# Minibinder design against a Pseudoteredinibacter RanBP2-type domain-containing protein

The target was a RanBP2-type domain-containing protein from Pseudoteredinibacter.

Target sequence: MKLLHTQENTFSLSNIQNLIEAEGISTLIKNQHLGAGSGEMPHFETWPELWVHNDADYPRAKVILDKILEQQSAPAEAWNCGACGEENDASFEICWQCGSDS

Starting binder: SSEIRRLINDMKAALMKGKLEEAVDDFEKLLELVFPDANEKQRRAHRRIVRKQRRKVEKADSIESKYAANNILQRALEMIKKKVKRLEAAAKNN

Structure prediction before any mutation:
Amino acid sequence: MKLLHTQENTFSLSNIQNLIEAEGISTLIKNQHLGAGSGEMPHFETWPELWVHNDADYPRAKVILDKILEQQSAPAEAWNCGACGEENDASFEICWQCGSDS
Amino acid sequence: SSEIRRLINDMKAALMKGKLEEAVDDFEKLLELVFPDANEKQRRAHRRIVRKQRRKVEKADSIESKYAANNILQRALEMIKKKVKRLEAAAKNN
């Protein structure tokens, strides 16, 4: 068993895990409940950890991980509707509260 | 309500498992519950938002595009959670 990756955000780590496992690589997340269940920010030593079960799979898992990390972009910015003031996700092309195009 | 909380948890679980189509379905149901009195303009907006998400999920055939689609849906879930929190706060003050 070999440590592949760690990060604070449990959602992002599980997303990475799912993509690696879809390629037939067996993995495990350690410390998952410390980041997701408590509402506390874990210090660096208790962040969720993604492990590869079979050491022979590590090089292939590392290639996949590096590819995923290369695709990370700056966080998308929420926007406020000019008509009603409601907050909208960056991906919403139209205000979900009032239906205005802003 | 308890049904909104259940669906939030269902969408979270689907995203954690990479079940992106289930997550979009859960988000669509959440929109109906969070905006129970939505008029036709609002419903049209919701259908447009969901259609874009569903198309993104359907076209996600690479590692990169699946990761991007999951992130978009994670943010959509956070928007629901924020909206519910604000609605609950407003109901208490009225």
């Amino acid at each position: 068993m070999k440590l592949l990756h760690t990060q604070e955000n449990t959602f992002s780590l599980s997303n990475i895990q799912n993509l690696i496992e879809a390629e037939g690589i067996s993995t495990l997340i350690k410390n998952q409940h410390l980041g997701a269940g408590s509402g506390e920010m874990p210090h660096f030593e208790t962040w969720p950890e993604l492990w590869v079960h079979n050491d022979a799979d590590y090089p292939r898992a590392k290639v996949i991980l590096d590819k995923i990390l290369e695709q990370q972009s700056a966080p998308a910015e929420a926007w406020n509707c000019g008509a009603c003031g409601e907050e909208n996700d960056a991906s919403f092309e139209i205000c979900w509260q009032c239906g205005s195009d802003s | 309500s308890s049904e909104i909380r259940r669906l939030i948890n269902d969408m979270k679980a689907a995203l954690m498992k990479g079940k992106l189509e289930e997550a979009v379905d859960d988000f669509e149901k959440l929109l109906e519950l969070v905006f129970p009195d939505a008029n036709e303009k609002q419903r049209r907006a919701h259908r447009r938002i969901v259609r874009k998400q569903r198309r993104k999920v359907e076209k996600a055939d690479s590692i990169e595009s699946k990761y991007a689609a999951n992130n978009i849906l994670q943010r959509a879930l956070e928007m629901i959670k924020k909206k519910v929190k604000r609605l609950e706060a407003a109901a208490k003050n009225n």

Nothing was measured in the lab: all structures and outcomes here are computational predictions.

## Trial 1: K52→R

Binder K52, in helix 3, formed a salt bridge with target E93 and hydrogen-bonded to the S91 backbone. With arginine, the modelled interface was about as good, and the starting design remained the incumbent (the best design so far). R52 lost the hydrogen bond but kept the salt bridge, suggesting that either positive side chain suits E93.

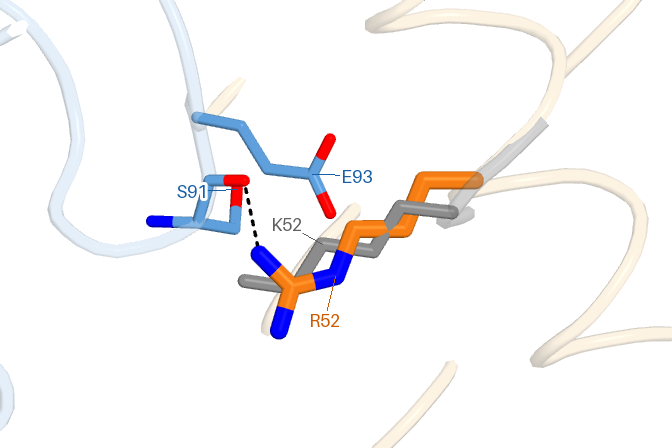
K52→R beside target S91 and E93, with the old side chain gray, the new one orange and target residues blue. Only one of the repeated predictions is pictured each time, with dashes for its possible hydrogen bonds; the discussion ignores those that don't recur across predictions.

## Trial 2: Q42→T

Binder Q42, in helix 3, hydrogen-bonded to the backbone of target Q97. The predicted effect was neutral, and the incumbent stayed. Threonine, shorter but still polar, made an equivalent bond.

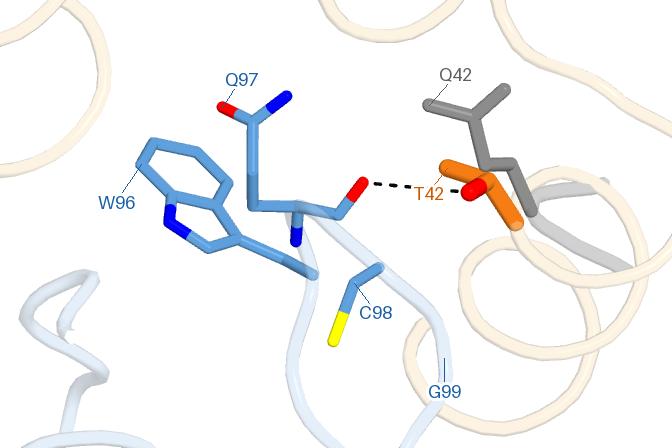
Q42→T with target W96, Q97, C98 and G99.

## Trial 3: N71→E

Binder N71, in helix 4, only grazed target N15. Glutamate was predicted to be advantageous and was carried forward. E71 hydrogen-bonded to target S12, and binder Y67 gained contact with target I16. The longer side chain probably reached a polar partner that asparagine could not.

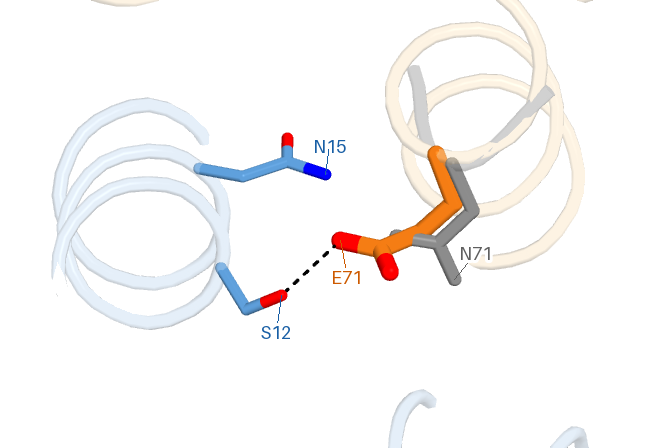
N71→E with target S12 and N15.

## Trial 4: N70→K/E71→A/R75→P

Along binder helix 4, N70 lay against target N15, E71 bonded to S12, and R75 formed a salt bridge with D89. The modelled interface deteriorated, so the incumbent stood. All three interactions faded or vanished, and binder K12 and M16 lost contact with target F11. Lost polar pairings and a mid-helix proline are both plausible causes, but were not tested separately.

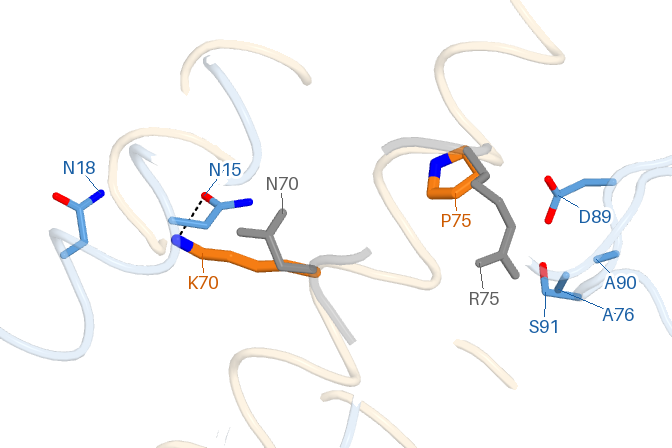
R75→P and N70→K with target N15, N18 and D89.

## Trial 5: M79→L

Binder M79, in helix 4, rested against target E87, N88, D89, F92 and W96. Leucine was predicted to be tolerated, without displacing the incumbent. It touched the same residues, as might be expected of a similarly sized hydrophobic group.

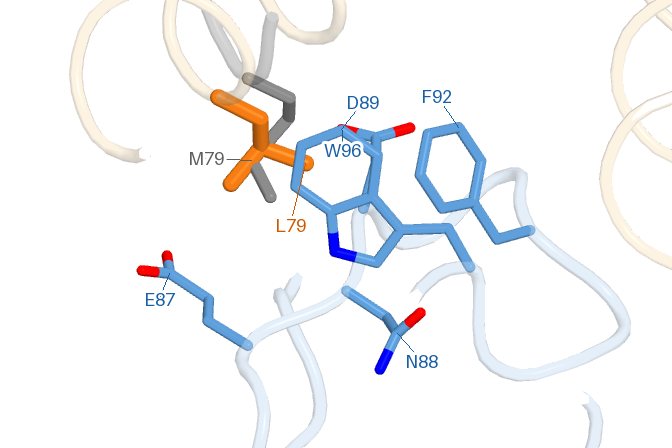
M79→L among target E87, N88, D89, F92 and W96.

## Trial 6: I63→P

Binder I63, at the start of helix 4, contacted the hydrophobic target residues L19, I64 and I68. The predicted effect was positive, making this the new incumbent. P63 kept only target I64, and binder E71 and Y67 lost hydrogen bonds to target S12 and N15. Although binder L15 regained contact with target F11, the contacts do not readily explain the improvement. Proline often suits a helix's first turn and may have steadied this one.

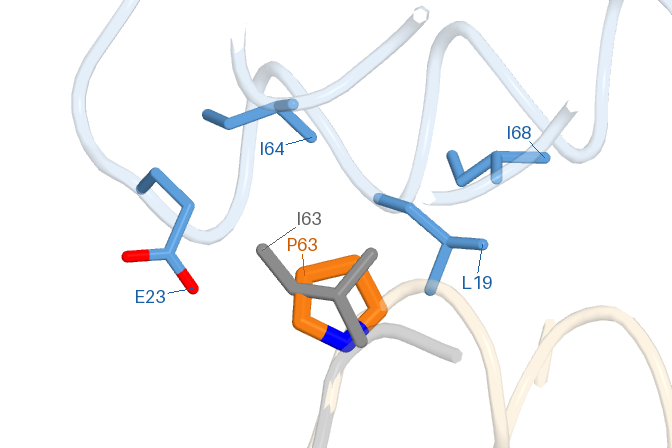
I63→P near target L19, I64 and I68.

## Trial 7: L31→G/P63→R/E71→I

Binder L31, in helix 2, packed against target W96, while P63 touched I64 and E71 brushed S12. The combination was predicted to be severely damaging and was discarded. The variant could not be placed reliably on the target, leaving its contacts unknown. Glycine removes a hydrophobic side chain and destabilizes helices, while arginine would bring charge to a nonpolar patch, but no single mutation can be blamed.

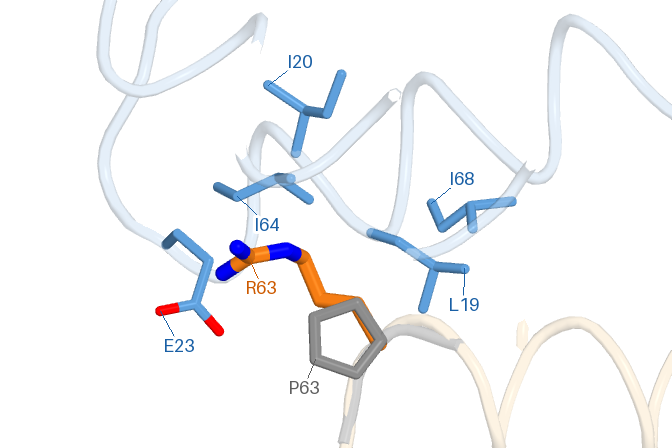
P63→R, laid onto the earlier design's pose, near target L19, I64 and I68.

## Trial 8: F35→W

Binder F35, in a loop, lay against target W96 and Q97. The modelled interface neither improved nor deteriorated appreciably, and the incumbent stayed. Tryptophan retained both contacts and added a hydrogen bond to Q97, so the site apparently had room for a larger ring.

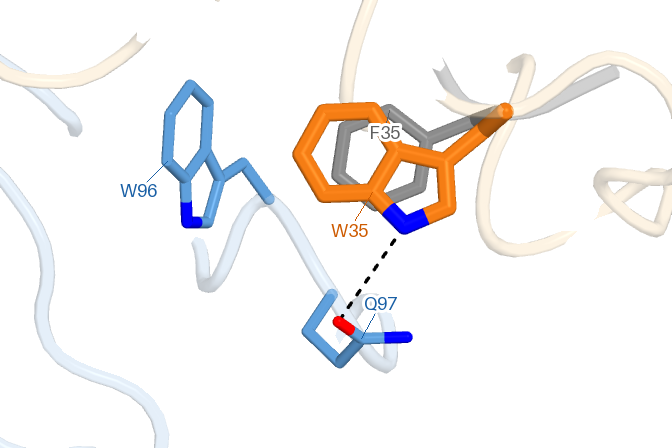
F35→W beside target W96 and Q97.

## Trial 9: L15→F/A45→L/E71→R

Binder L15, in helix 1, contacted target F11, A45 in helix 3 sat against I94, and E71 lightly touched S12. The predicted effect was strongly negative, and the mutations were dropped. F15 left target F11, and R71 found no stable partner. L45 reached target I94 and G99, but binder I49 and K41 lost those same contacts. Extra bulk may have wedged the surfaces apart, though the charge reversal could also have contributed.

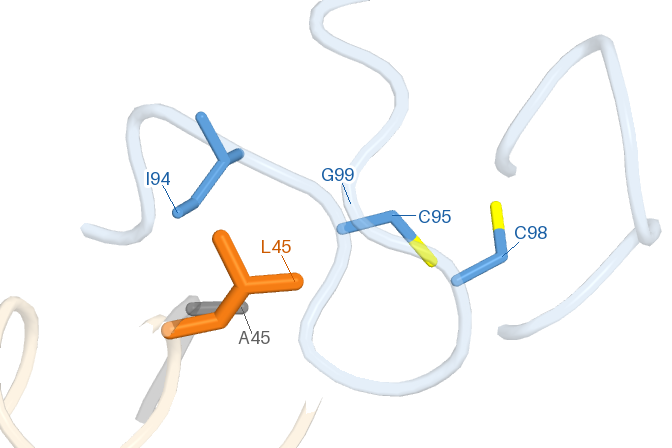
A45→L with target I94, C95, C98 and G99.

## Trial 10: K41→R/I49→Y/I80→L

Binder K41 touched target G99, I49 in helix 3 nestled among F92, I94 and W96, and I80 in helix 4 contacted W96. Together the mutations were predicted to be damaging and were not kept. R41 added a hydrogen bond to the G99 backbone, and L80 still met W96. Y49 bonded to target S91 and kept F92, but left I94 and W96. That loss of hydrophobic packing is a likely, though unisolated, cause.

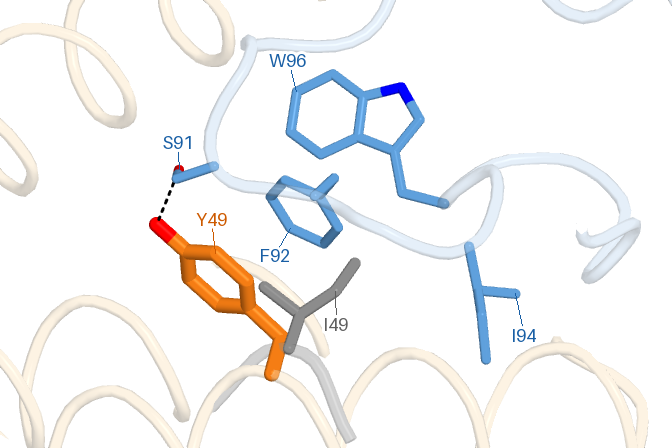
I49→Y with target S91, F92, I94 and W96.

## Trial 11: I72→R

Binder I72, in helix 4, made only glancing contact with target S91. Arginine had no clear predicted effect, leaving the incumbent in place. R72 packed against S91 and binder Q53 gained a hydrogen bond to it, suggesting that extra contact there mattered little.

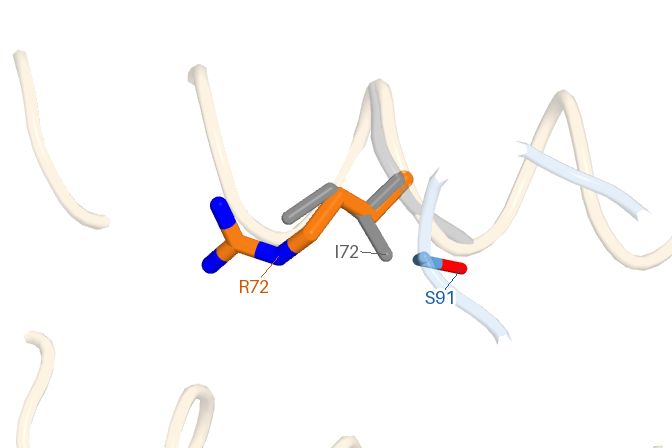
I72→R beside target S91.

## Trial 12: E64→P/A68→N/N70→A

In binder helix 4, E64 touched target K67 and Q71, A68 had no persistent partner, and N70 lay against N15. The modelled interface improved, and all three mutations entered the incumbent. P64 kept both contacts, N68 still had no partner, and A70 skimmed target F11 and N15. Binder Y67 recovered its backbone hydrogen bond to target N15, and E71 gained packing on F11 as K12 and M16 lost it. A stiffer helix start or a smaller residue 70 may have let the helix settle better, but the credit cannot be divided.

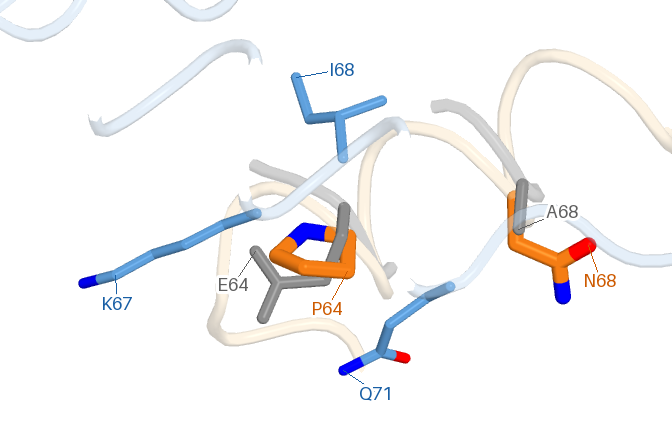
E64→P and A68→N near target K67, I68 and Q71.

## Trial 13: V34→I

Binder V34, in helix 2, had no lasting target contact. Isoleucine was predicted to be tolerated, and the incumbent held. It made no steady contact either, so the added methyl group probably had little to act on.

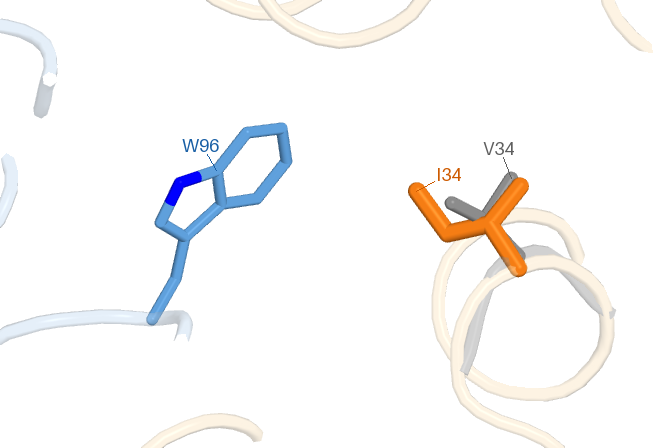
V34→I near target W96.

## Trial 14: M79→L

In the current incumbent, binder M79 contacted target E87, N88, D89 and W96. The predicted effect of leucine was again neutral, and methionine stayed. L79 also reached target F92 while binder F27 lost it, perhaps an even trade.

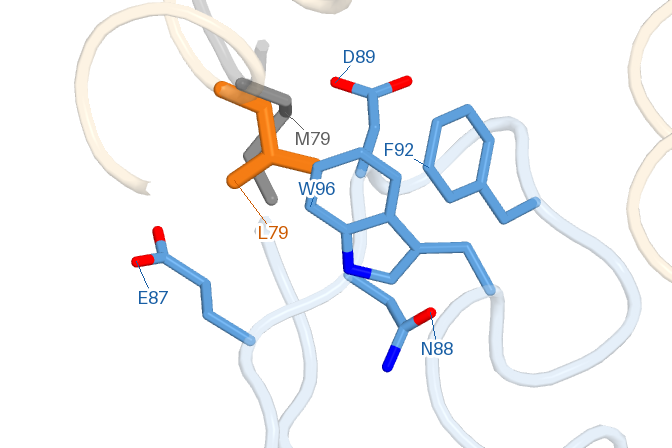
M79→L with target E87, N88, D89, F92 and W96.

## Trial 15: S62→D/I72→A/A90→K

Binder I72 now rested on target S91, whereas loop residue S62 and helix 4 residue A90 had no regular target contacts. The modelled interface was essentially as good, and the incumbent remained. None of the new residues held a target contact. Binder Q53 bonded to S91, possibly offsetting the lost packing.

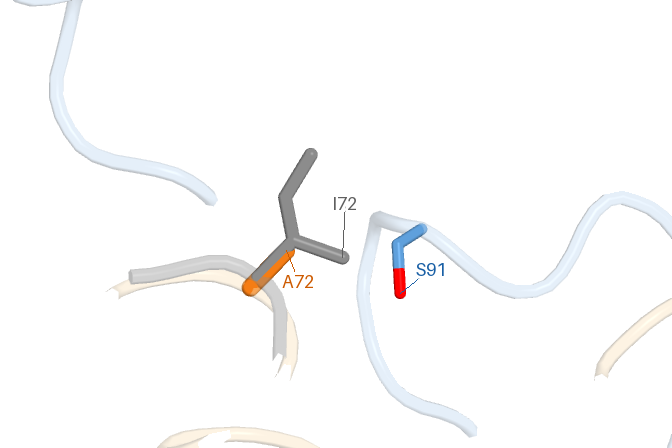
I72→A beside target S91.

## Trial 16: Y67→E

Binder Y67, in helix 4, packed against target N15, I16, L19 and I68, hydrogen-bonding to Q72 and, through its backbone, to N15. The modelled interface deteriorated sharply, and tyrosine was retained. E67 kept only target I68, and binder E71 lost contacts with target F11, S12 and N15. A carboxylate presumably could not replace a broad ring on this largely hydrophobic surface.

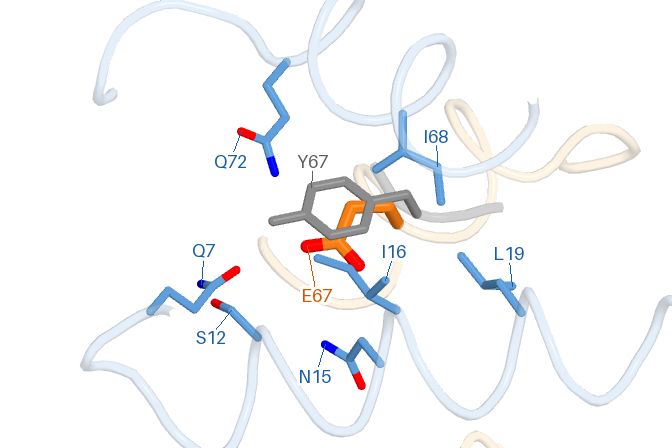
Y67→E among target N15, I16, L19, I68 and Q72.

## Trial 17: K29→Q

Binder K29, in helix 2, lay away from the target. Removing its charge made no real predicted difference, so the incumbent stood. Glutamine likewise had no target partner.

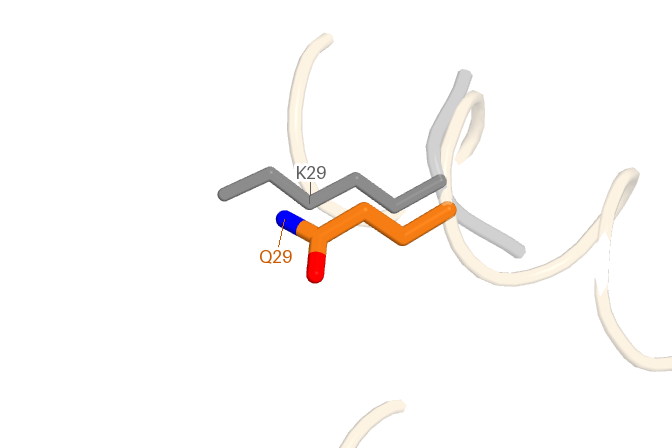
K29→Q, with no target residue close enough to be drawn.

## Trial 18: I72→S

Binder I72 sat against target S91. Serine was predicted to be tolerated but was not adopted. S72 scarcely reached S91, and binder Q53 again bonded to it. With arginine and alanine also accepted, position 72 seemed to contribute little.

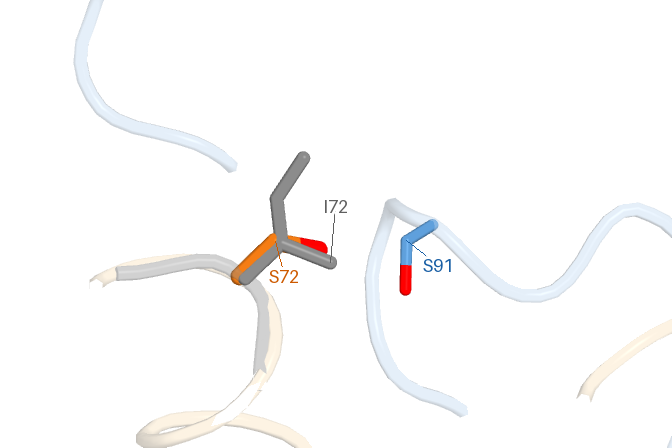
I72→S beside target S91.

## Final design and what the predictions favor

The best design came from trial 12 and carried I63→P/E64→P/A68→N/N70→A/N71→E. Its modelled interface was confidently predicted and far better than the starting one.

Final binder: SSEIRRLINDMKAALMKGKLEEAVDDFEKLLELVFPDANEKQRRAHRRIVRKQRRKVEKADSPPSKYNAAEILQRALEMIKKKVKRLEAAAKNN

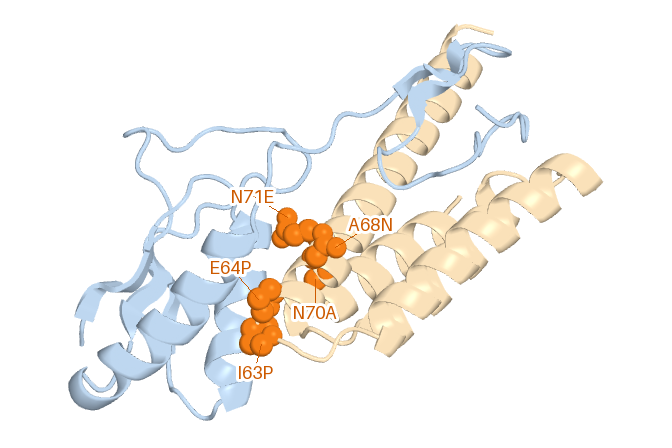
The final complex, with the target pale blue, the binder pale orange and side chains that differ from the start as orange spheres.

On the target's helical face, the predictions favor tyrosine at binder position 67, covering target I16, L19 and I68, and glutamate at 71, within reach of S12 and N15. They also favor proline at 63, at the start of helix 4. Proline at 64, asparagine at 68 and alanine at 70 helped as a set.

Around target F92, I94 and W96, the favored designs kept hydrophobic residues at binder positions 27, 31, 49 and 80, alanine at 45, either phenylalanine or tryptophan at 35, and methionine or leucine at 79. Positive side chains at binder 48, 52, 75, 82, 83 and 86 met target E93, D101, D89, E87 and E86, although only 52 was varied alone. Binder positions 29, 34, 42 and 72 accepted the substitutions tried.

The clearest change to avoid is replacing the binder's Y67 ring with an acidic side chain. With less certainty, since these appeared only in combinations, the predictions also disfavor extra bulk at binder 15, 45 or 49, glycine at 31, arginine at 63, proline at 75 and loss of the glutamate at 71.